The surface that this minibinder covers is part helix and part strand. Its helices offer tryptophan, isoleucine and leucine side chains, its strands bring together the two ends of the target chain, and a loop adds a lysine and a tyrosine. The target is the antirestriction protein ArdA from Thermoanaerobacterales, or possibly one domain of it.

Target sequence: MHGTIFQLEEKPLRFEEDFACEEDFYEGFVGIIADYVSEDVNKEEEINYFITYLGKYGIIYNSEEQSIVFPEGFKAKYFSERFLKLKKIIEDLIIEEFSTDSTKVWILKNLIEEKYGIYIYHKGSWRTFDEFVRYNLKEGQEYYIGTVLDYHF

Starting binder, 81 residues: GRHLSDEEKDRLEARLHQRFGIDPREHLANVGLAFDFYREAGQQGTDAEQKRRFRSVIAEFLPDFVDRSNAILEVFREAFQ

Computed backbone of the complex, before any changes:
């Protein structure tokens, strides 16, 4: 199965050393999340899928700059559906299910800690898109897309 | 459970797309979770128990496909042999 890594930076990427490469992921990402990482991607196609996915959250894409602005209220909008789902699962959970190996506990764990999907390389390190949105994202900031990589899991 | 090769994983993904219309770009993380569930826990118990648990996982992560959960389970079974 394949996922995507997007490099996002707060400044335009202009020099070769500004762009992430495969080697930047071998010091922790490969062997933890991925079997391998590859620069052999159709960057334009992957960006279009990413922008389409984010479109329901009201992002602003500048195709000339290949940059994204995440509008005010994006964080809440992005997490809203998942937050309500987690609340419902916890409300329906009984102590016997919680204290033993059950499918509901497995589902709850994997809703909180999303392992696969989109990863963000930002300021020299990788994280999930969820972690990027929660801990790094500045709403209203312009983020420039750098390297796009495929990862296998 | 046994680990699939890269080629086996790619074939599984392609079959899910071809047979059920599960678009890997729209559902990739949730297909990955279904795969992990099947490998780690989904082969335990009776056929009926496996189907019920797998249906619960599909209902949560791939809800548009829950009415096909038994057919999806068979694709996983074939891939893992």

Every structure and every judgment about binding here comes from computation, with no experimental measurement behind it. Each mutant is built on the incumbent, the best design so far, and compared with it. Replacements are always in the binder, and target residues are identified as such.

## V31L and F61L

What happens when leucine goes into both helix 2 and helix 3? The mutant scores level with the starting design, which remains the incumbent. L31 rests against target M1, which V31 only grazes. Meanwhile, L61 gives up the phenylalanine's packing on target W106, I107 and L111, keeping just a faint touch on W106. A gain may be offsetting a loss.

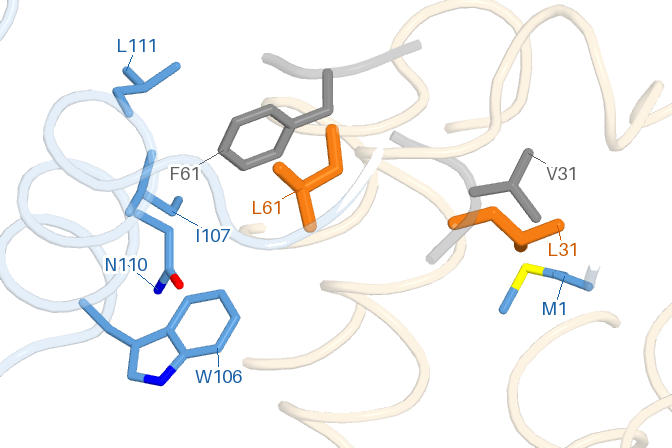
V31L and F61L beside target M1, W106, I107, N110 and L111, with old side chains gray, new ones orange and target residues blue. The close-ups each come from a single predicted structure, whose polar contacts are dashed; only those that persist from model to model count as bonds in the text.

## D6P and E60V

How does the binder fare with proline and valine in place of two acidic residues? It scores far above the incumbent, and both replacements carry forward.

In helix 1, D6 hydrogen-bonds to target H152 but sits near the like charge of target D35. P6 packs against that aspartate without the repulsion, and binder D10 takes up a bond to target H152. In helix 3, V60 loses the salt bridge to target K85 but keeps the backbone hydrogen bond, and it packs on target L111 as well as I107. Charge relief and hydrophobic packing are both plausible causes, and this mutant cannot separate them.

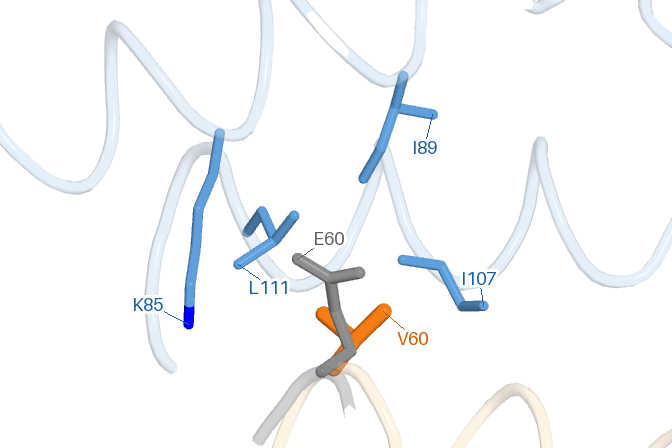
E60V with target K85, I89, I107 and L111.

## F61L

What does F61L do on its own? It underperforms in silico, so F61 stays. The aromatic ring spans target W106, I107, N110 and L111, whereas leucine only just reaches L111. Binder V57 and V60 also lose packing, suggesting that the ring helps seat helix 3. V31L may have masked this cost earlier, although that mutant also had a different parent.

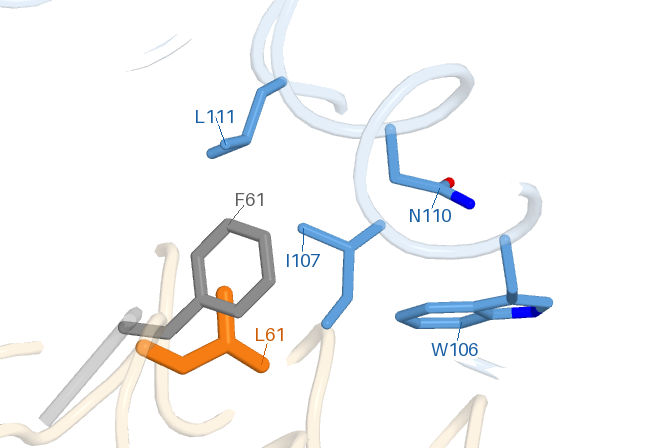
F61L with target W106, I107, N110 and L111.

## A41H

Does it matter if a loop alanine becomes histidine? A41H is computed to be about neutral and is not kept. A41 has no consistent partner, while H41 lies against target W106, and binder D10 gains a hydrogen bond to the backbone of target M1. The contacts do not explain why these additions bring no clear benefit.

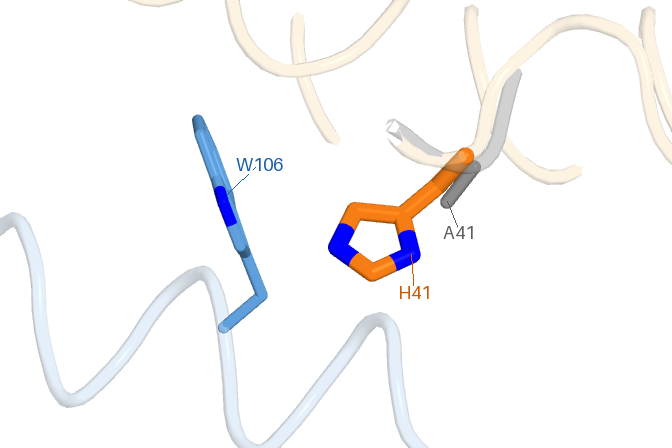
A41H beside target W106.

## R25A

What follows when R25A shortens an arginine in helix 2? By the model, the mutant is less likely to bind, and R25 is retained. The arginine forms a salt bridge with target E46 and lies against target Y49, whereas alanine holds on to neither. This site seems to reward a side chain that combines reach with positive charge.

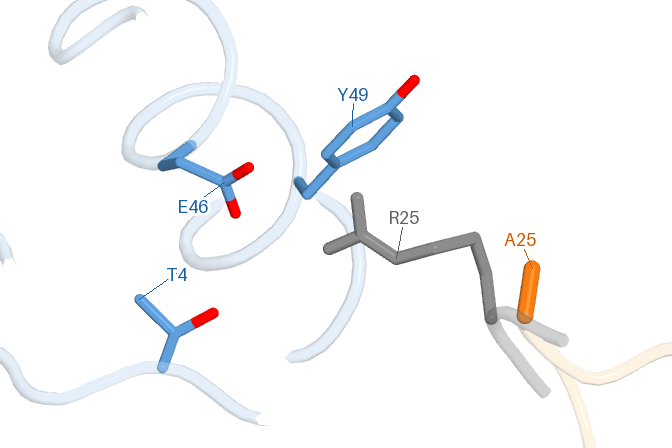
R25A with target T4, E46 and Y49.

## P6N and L33Q

How do two amide side chains, introduced by P6N and L33Q, compare with the incumbent's residues? The pair is far inferior by the score and is dropped. N6 exchanges packing on target D35 for packing and a hydrogen bond with target H152. In helix 2, Q33 still touches target N110 and adds a bond to its backbone.

Elsewhere, binder E13 and L28 lose contacts with target M1, and binder A29 loses target Y116. Polar groups must shed water to bond at an interface, so the new bonds may not repay those losses. Neither replacement can be blamed alone.

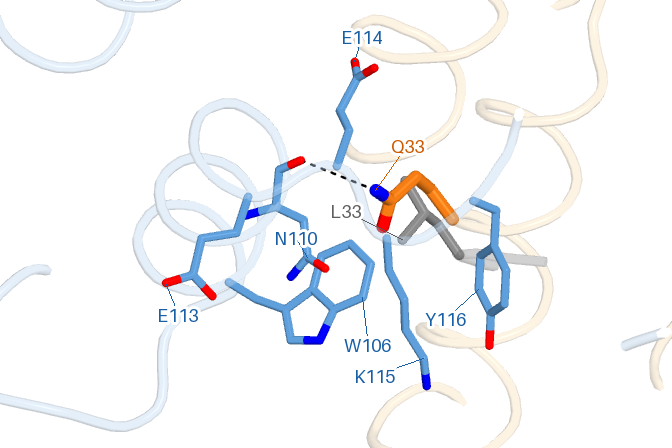
L33Q with target W106, N110 and E113 through Y116.

## F35V

What comes of trading a helix 2 phenylalanine for valine? F35V outperforms the incumbent in silico and joins D6P and E60V. In the design it displaces, F35 makes no lasting contact with the target. V35 merely brushes target M1, and binder K9 loses its packing on target H152. These contacts offer no clear reason for the improvement.

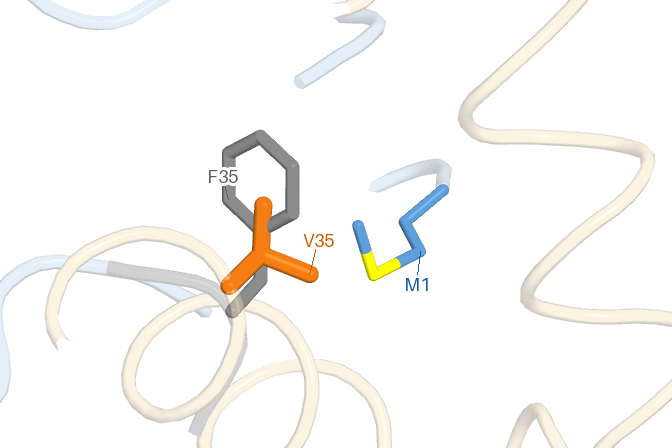
F35V beside target M1.

## A29I

How does the middle of helix 2 respond to the branched side chain of A29I? The mutant scores below the incumbent, leaving alanine in place. A29 fits against target E114 and Y116, while I29 contacts target Y116 and G117. Binder R39 also ends up near the like charge of target K115. The extra bulk may shift the helix against this target loop.

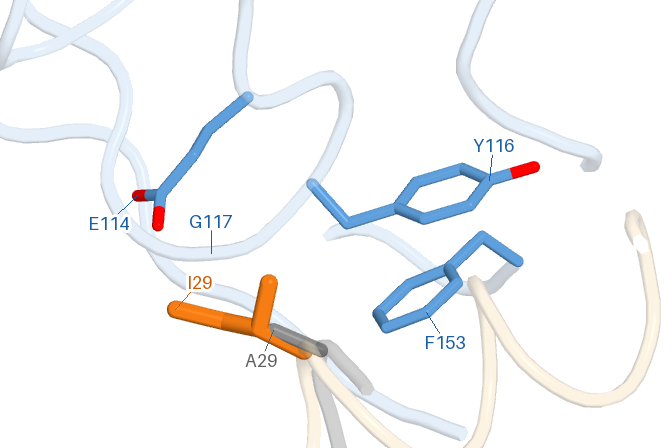
A29I with target E114, Y116, G117 and F153.

## L33Y

One helical turn along, what is the effect of L33Y? It is computed to be unfavorable and is set aside. Tyrosine preserves the leucine's packing on target N110 and Y116 and adds hydrogen bonds to the backbone of target K115 and Y116. Binder R53 also gains a salt bridge to target D101 and a hydrogen bond to target T103. The contacts alone do not account for the decline, though fitting a larger, more polar group here may carry a cost.

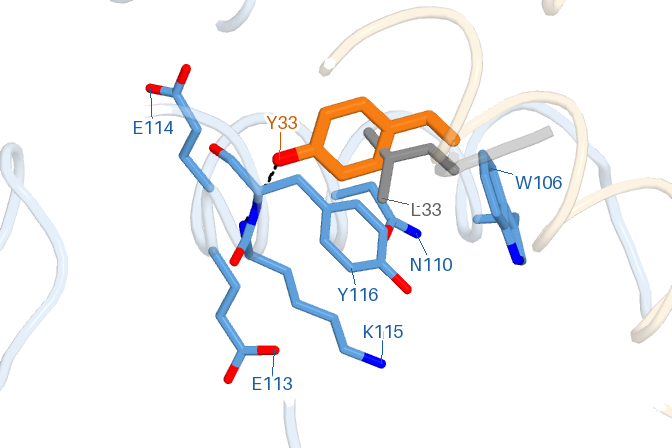
L33Y with target W106, N110, K115 and Y116.

## L33W

And what of tryptophan at the same position? L33W scores far below the incumbent, so leucine remains. The indole reaches target W106 and E113 in addition to N110 and Y116. However, binder K9 loses its salt bridge to target D35 and its packing on target F153, and binder V57 leaves target W106. A large ring here appears to gain local contact by disturbing the wider fit.

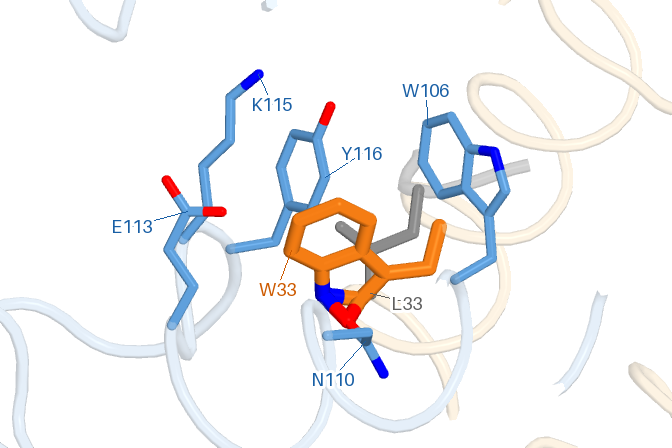
L33W with target W106, N110, E113, K115 and Y116.

## V57W

How does tryptophan do in helix 3, as V57W? The model rates this mutant much less likely to bind, and the incumbent stands. V57 nestles against target W106 and I107, while W57 hydrogen-bonds to target N110 instead. Target W106 also loses its packing with binder F61 and its hydrogen bond with binder E40, despite new packing from binder E40 and A41. Valine's compact shape probably suits this hydrophobic cluster better.

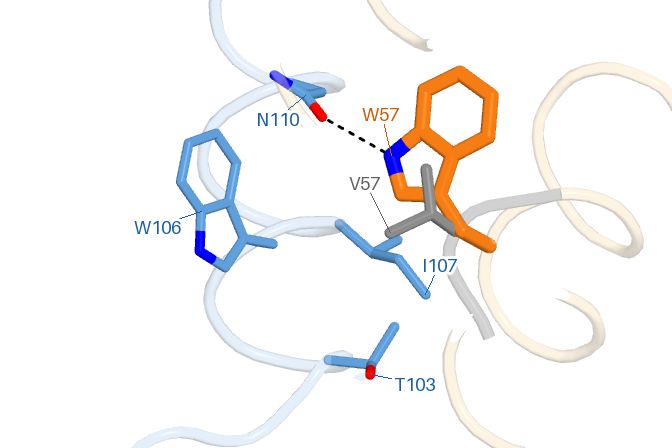
V57W with target T103, W106, I107 and N110.

## D10Q and A29Y

What if D10Q in helix 1 is combined with A29Y in helix 2? Together they underperform by a wide margin in silico, and neither is kept. D10 hydrogen-bonds to target H152 and the backbone of target M1, whereas Q10 only skims target Y36 and H152. Y29 keeps target Y116 and trades target E114 for G117 and F153. The result for A29I makes bulk at position 29 a suspect, but the lost aspartate bonds could matter as much.

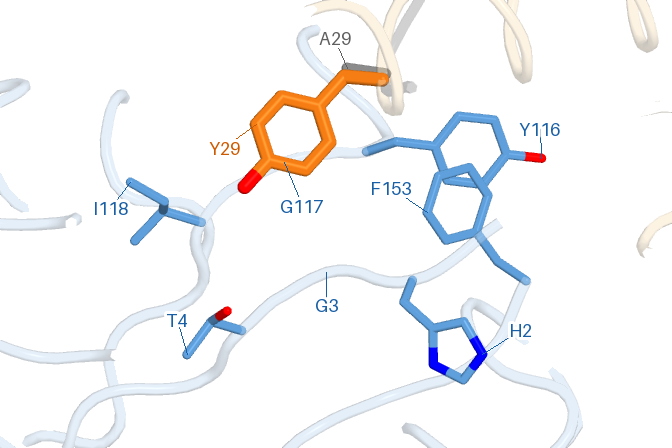
A29Y with target residues including H2, Y116, G117 and F153.

## D10A and D36Y

Where does the design land when two aspartates become alanine and tyrosine? It is far inferior by the score, and both aspartates stay. The model cannot place this mutant on the target reliably, so its contacts are unknown.

In the incumbent, D10 bonds to target M1 and H152. D36, in helix 2, forms a salt bridge with target K115 and both packs on and hydrogen-bonds to target Y116. Removing both carboxylates plausibly loosens two separate parts of the interface.

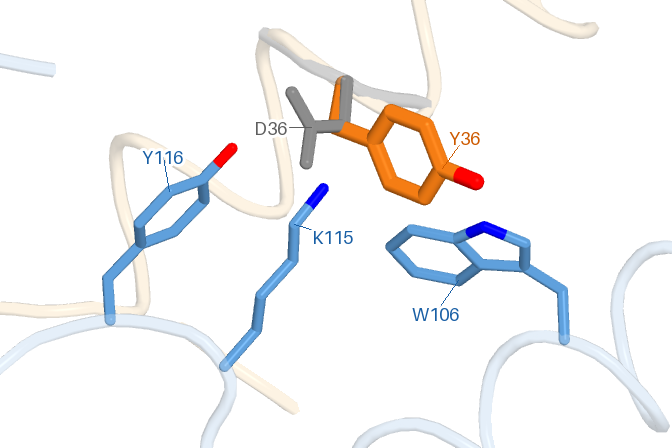
D36Y, laid onto the incumbent's pose, with target W106, K115 and Y116.

## L28S

What does a small hydroxyl side chain do in place of a helix 2 leucine? L28S is computed to be favorable, and the mutant becomes the incumbent. Serine maintains the contact with target M1 and adds a hydrogen bond to the backbone of target H2, while binder K9 gains packing on target M1. A short polar group likely suits this spot because it can bond to the strand's backbone, which a leucine side chain cannot do.

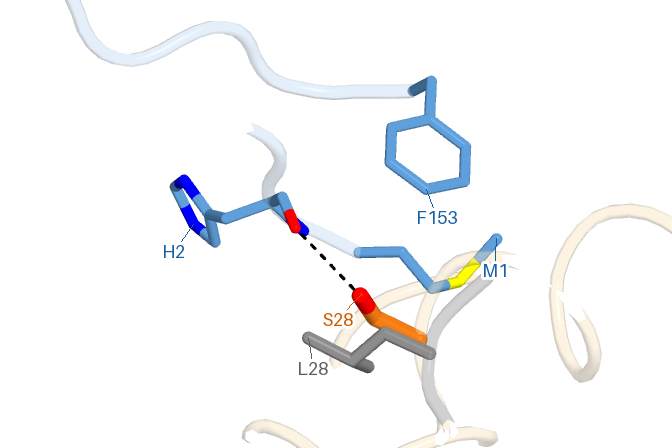
L28S with target M1, H2 and F153.

## D36M and F37I

How do the neighboring replacements D36M and F37I fare? The mutant scores below the incumbent and goes no further. M36 lies against target W106, K115 and Y116 but lacks the aspartate's salt bridge and hydrogen bond. I37 retains target T103 and W106 and adds I107, yet binder V57 and F61 both lose target W106. Either the missing polar bonds or the rearranged packing could be responsible.

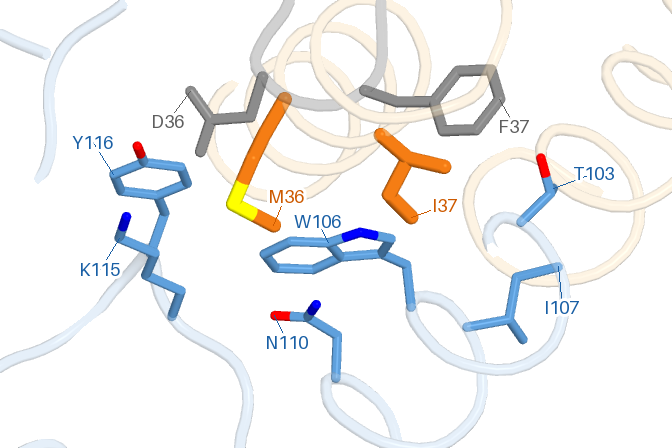
D36M and F37I with target T103, W106, I107, N110, K115 and Y116.

## F37W and S56A

What results from pairing F37W in helix 2 with S56A in helix 3? The score is essentially unchanged, so the incumbent holds. W37 covers target T103 and W106 just as phenylalanine does. S56 has only glancing contact with target T103 and I107, and A56 with I107 alone. The largely preserved contacts are consistent with the tie.

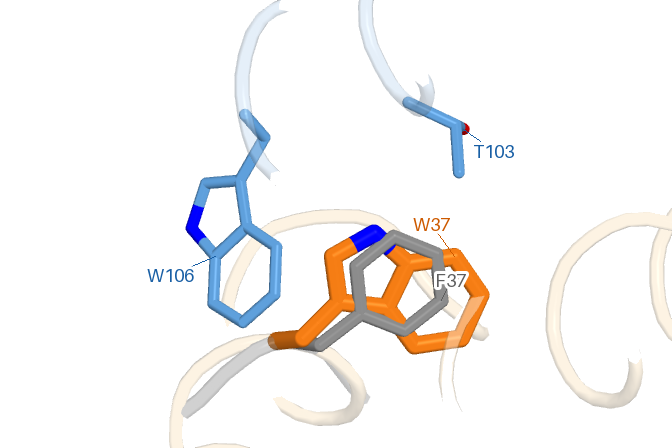
F37W with target T103 and W106.

## What the predictions favor

The best design overall carries D6P, L28S, F35V and E60V. It scores far above the start, and its interface is predicted with confidence.

Final sequence: GRHLSPEEKDRLEARLHQRFGIDPREHSANVGLAVDFYREAGQQGTDAEQKRRFRSVIAVFLPDFVDRSNAILEVFREAFQ

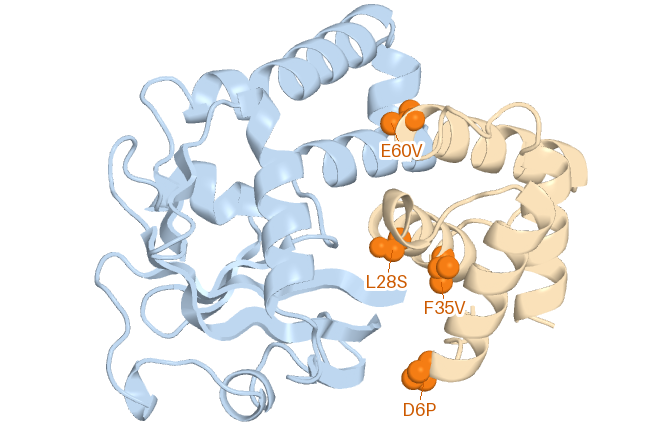
The whole final complex, with the target pale blue, the binder pale orange and the side chains that differ from the start as orange spheres.

Against the helical patch of target W106, I107 and L111, the predictions favor closely fitted hydrophobic groups: compact valines at binder positions 57 and 60, and phenylalanine at 61. An aromatic ring at binder position 37 covers target T103 and W106.

At the target's strands, the favored binder has an uncharged proline at position 6 and a positive K9 beside target D35. Binder D10 bonds to target H152, and the small polar S28 bonds to the backbone of target H2. Elsewhere, the predictions favor complementary charges, with binder R25 meeting target E46 and binder D36 meeting target K115. Near target Y116, they prefer a small alanine at binder position 29 and leucine at 33, while binder position 35 does better with valine than with phenylalanine.

The changes to avoid, by these predictions, are added bulk at binder positions 29, 33 and 57, the loss of the ring at 61, and the removal of the charged side chain at 25, and probably those at 10 and 36. An extra hydrogen bond or a broader local contact is not enough to predict stronger binding, so judge each replacement by how the whole interface responds.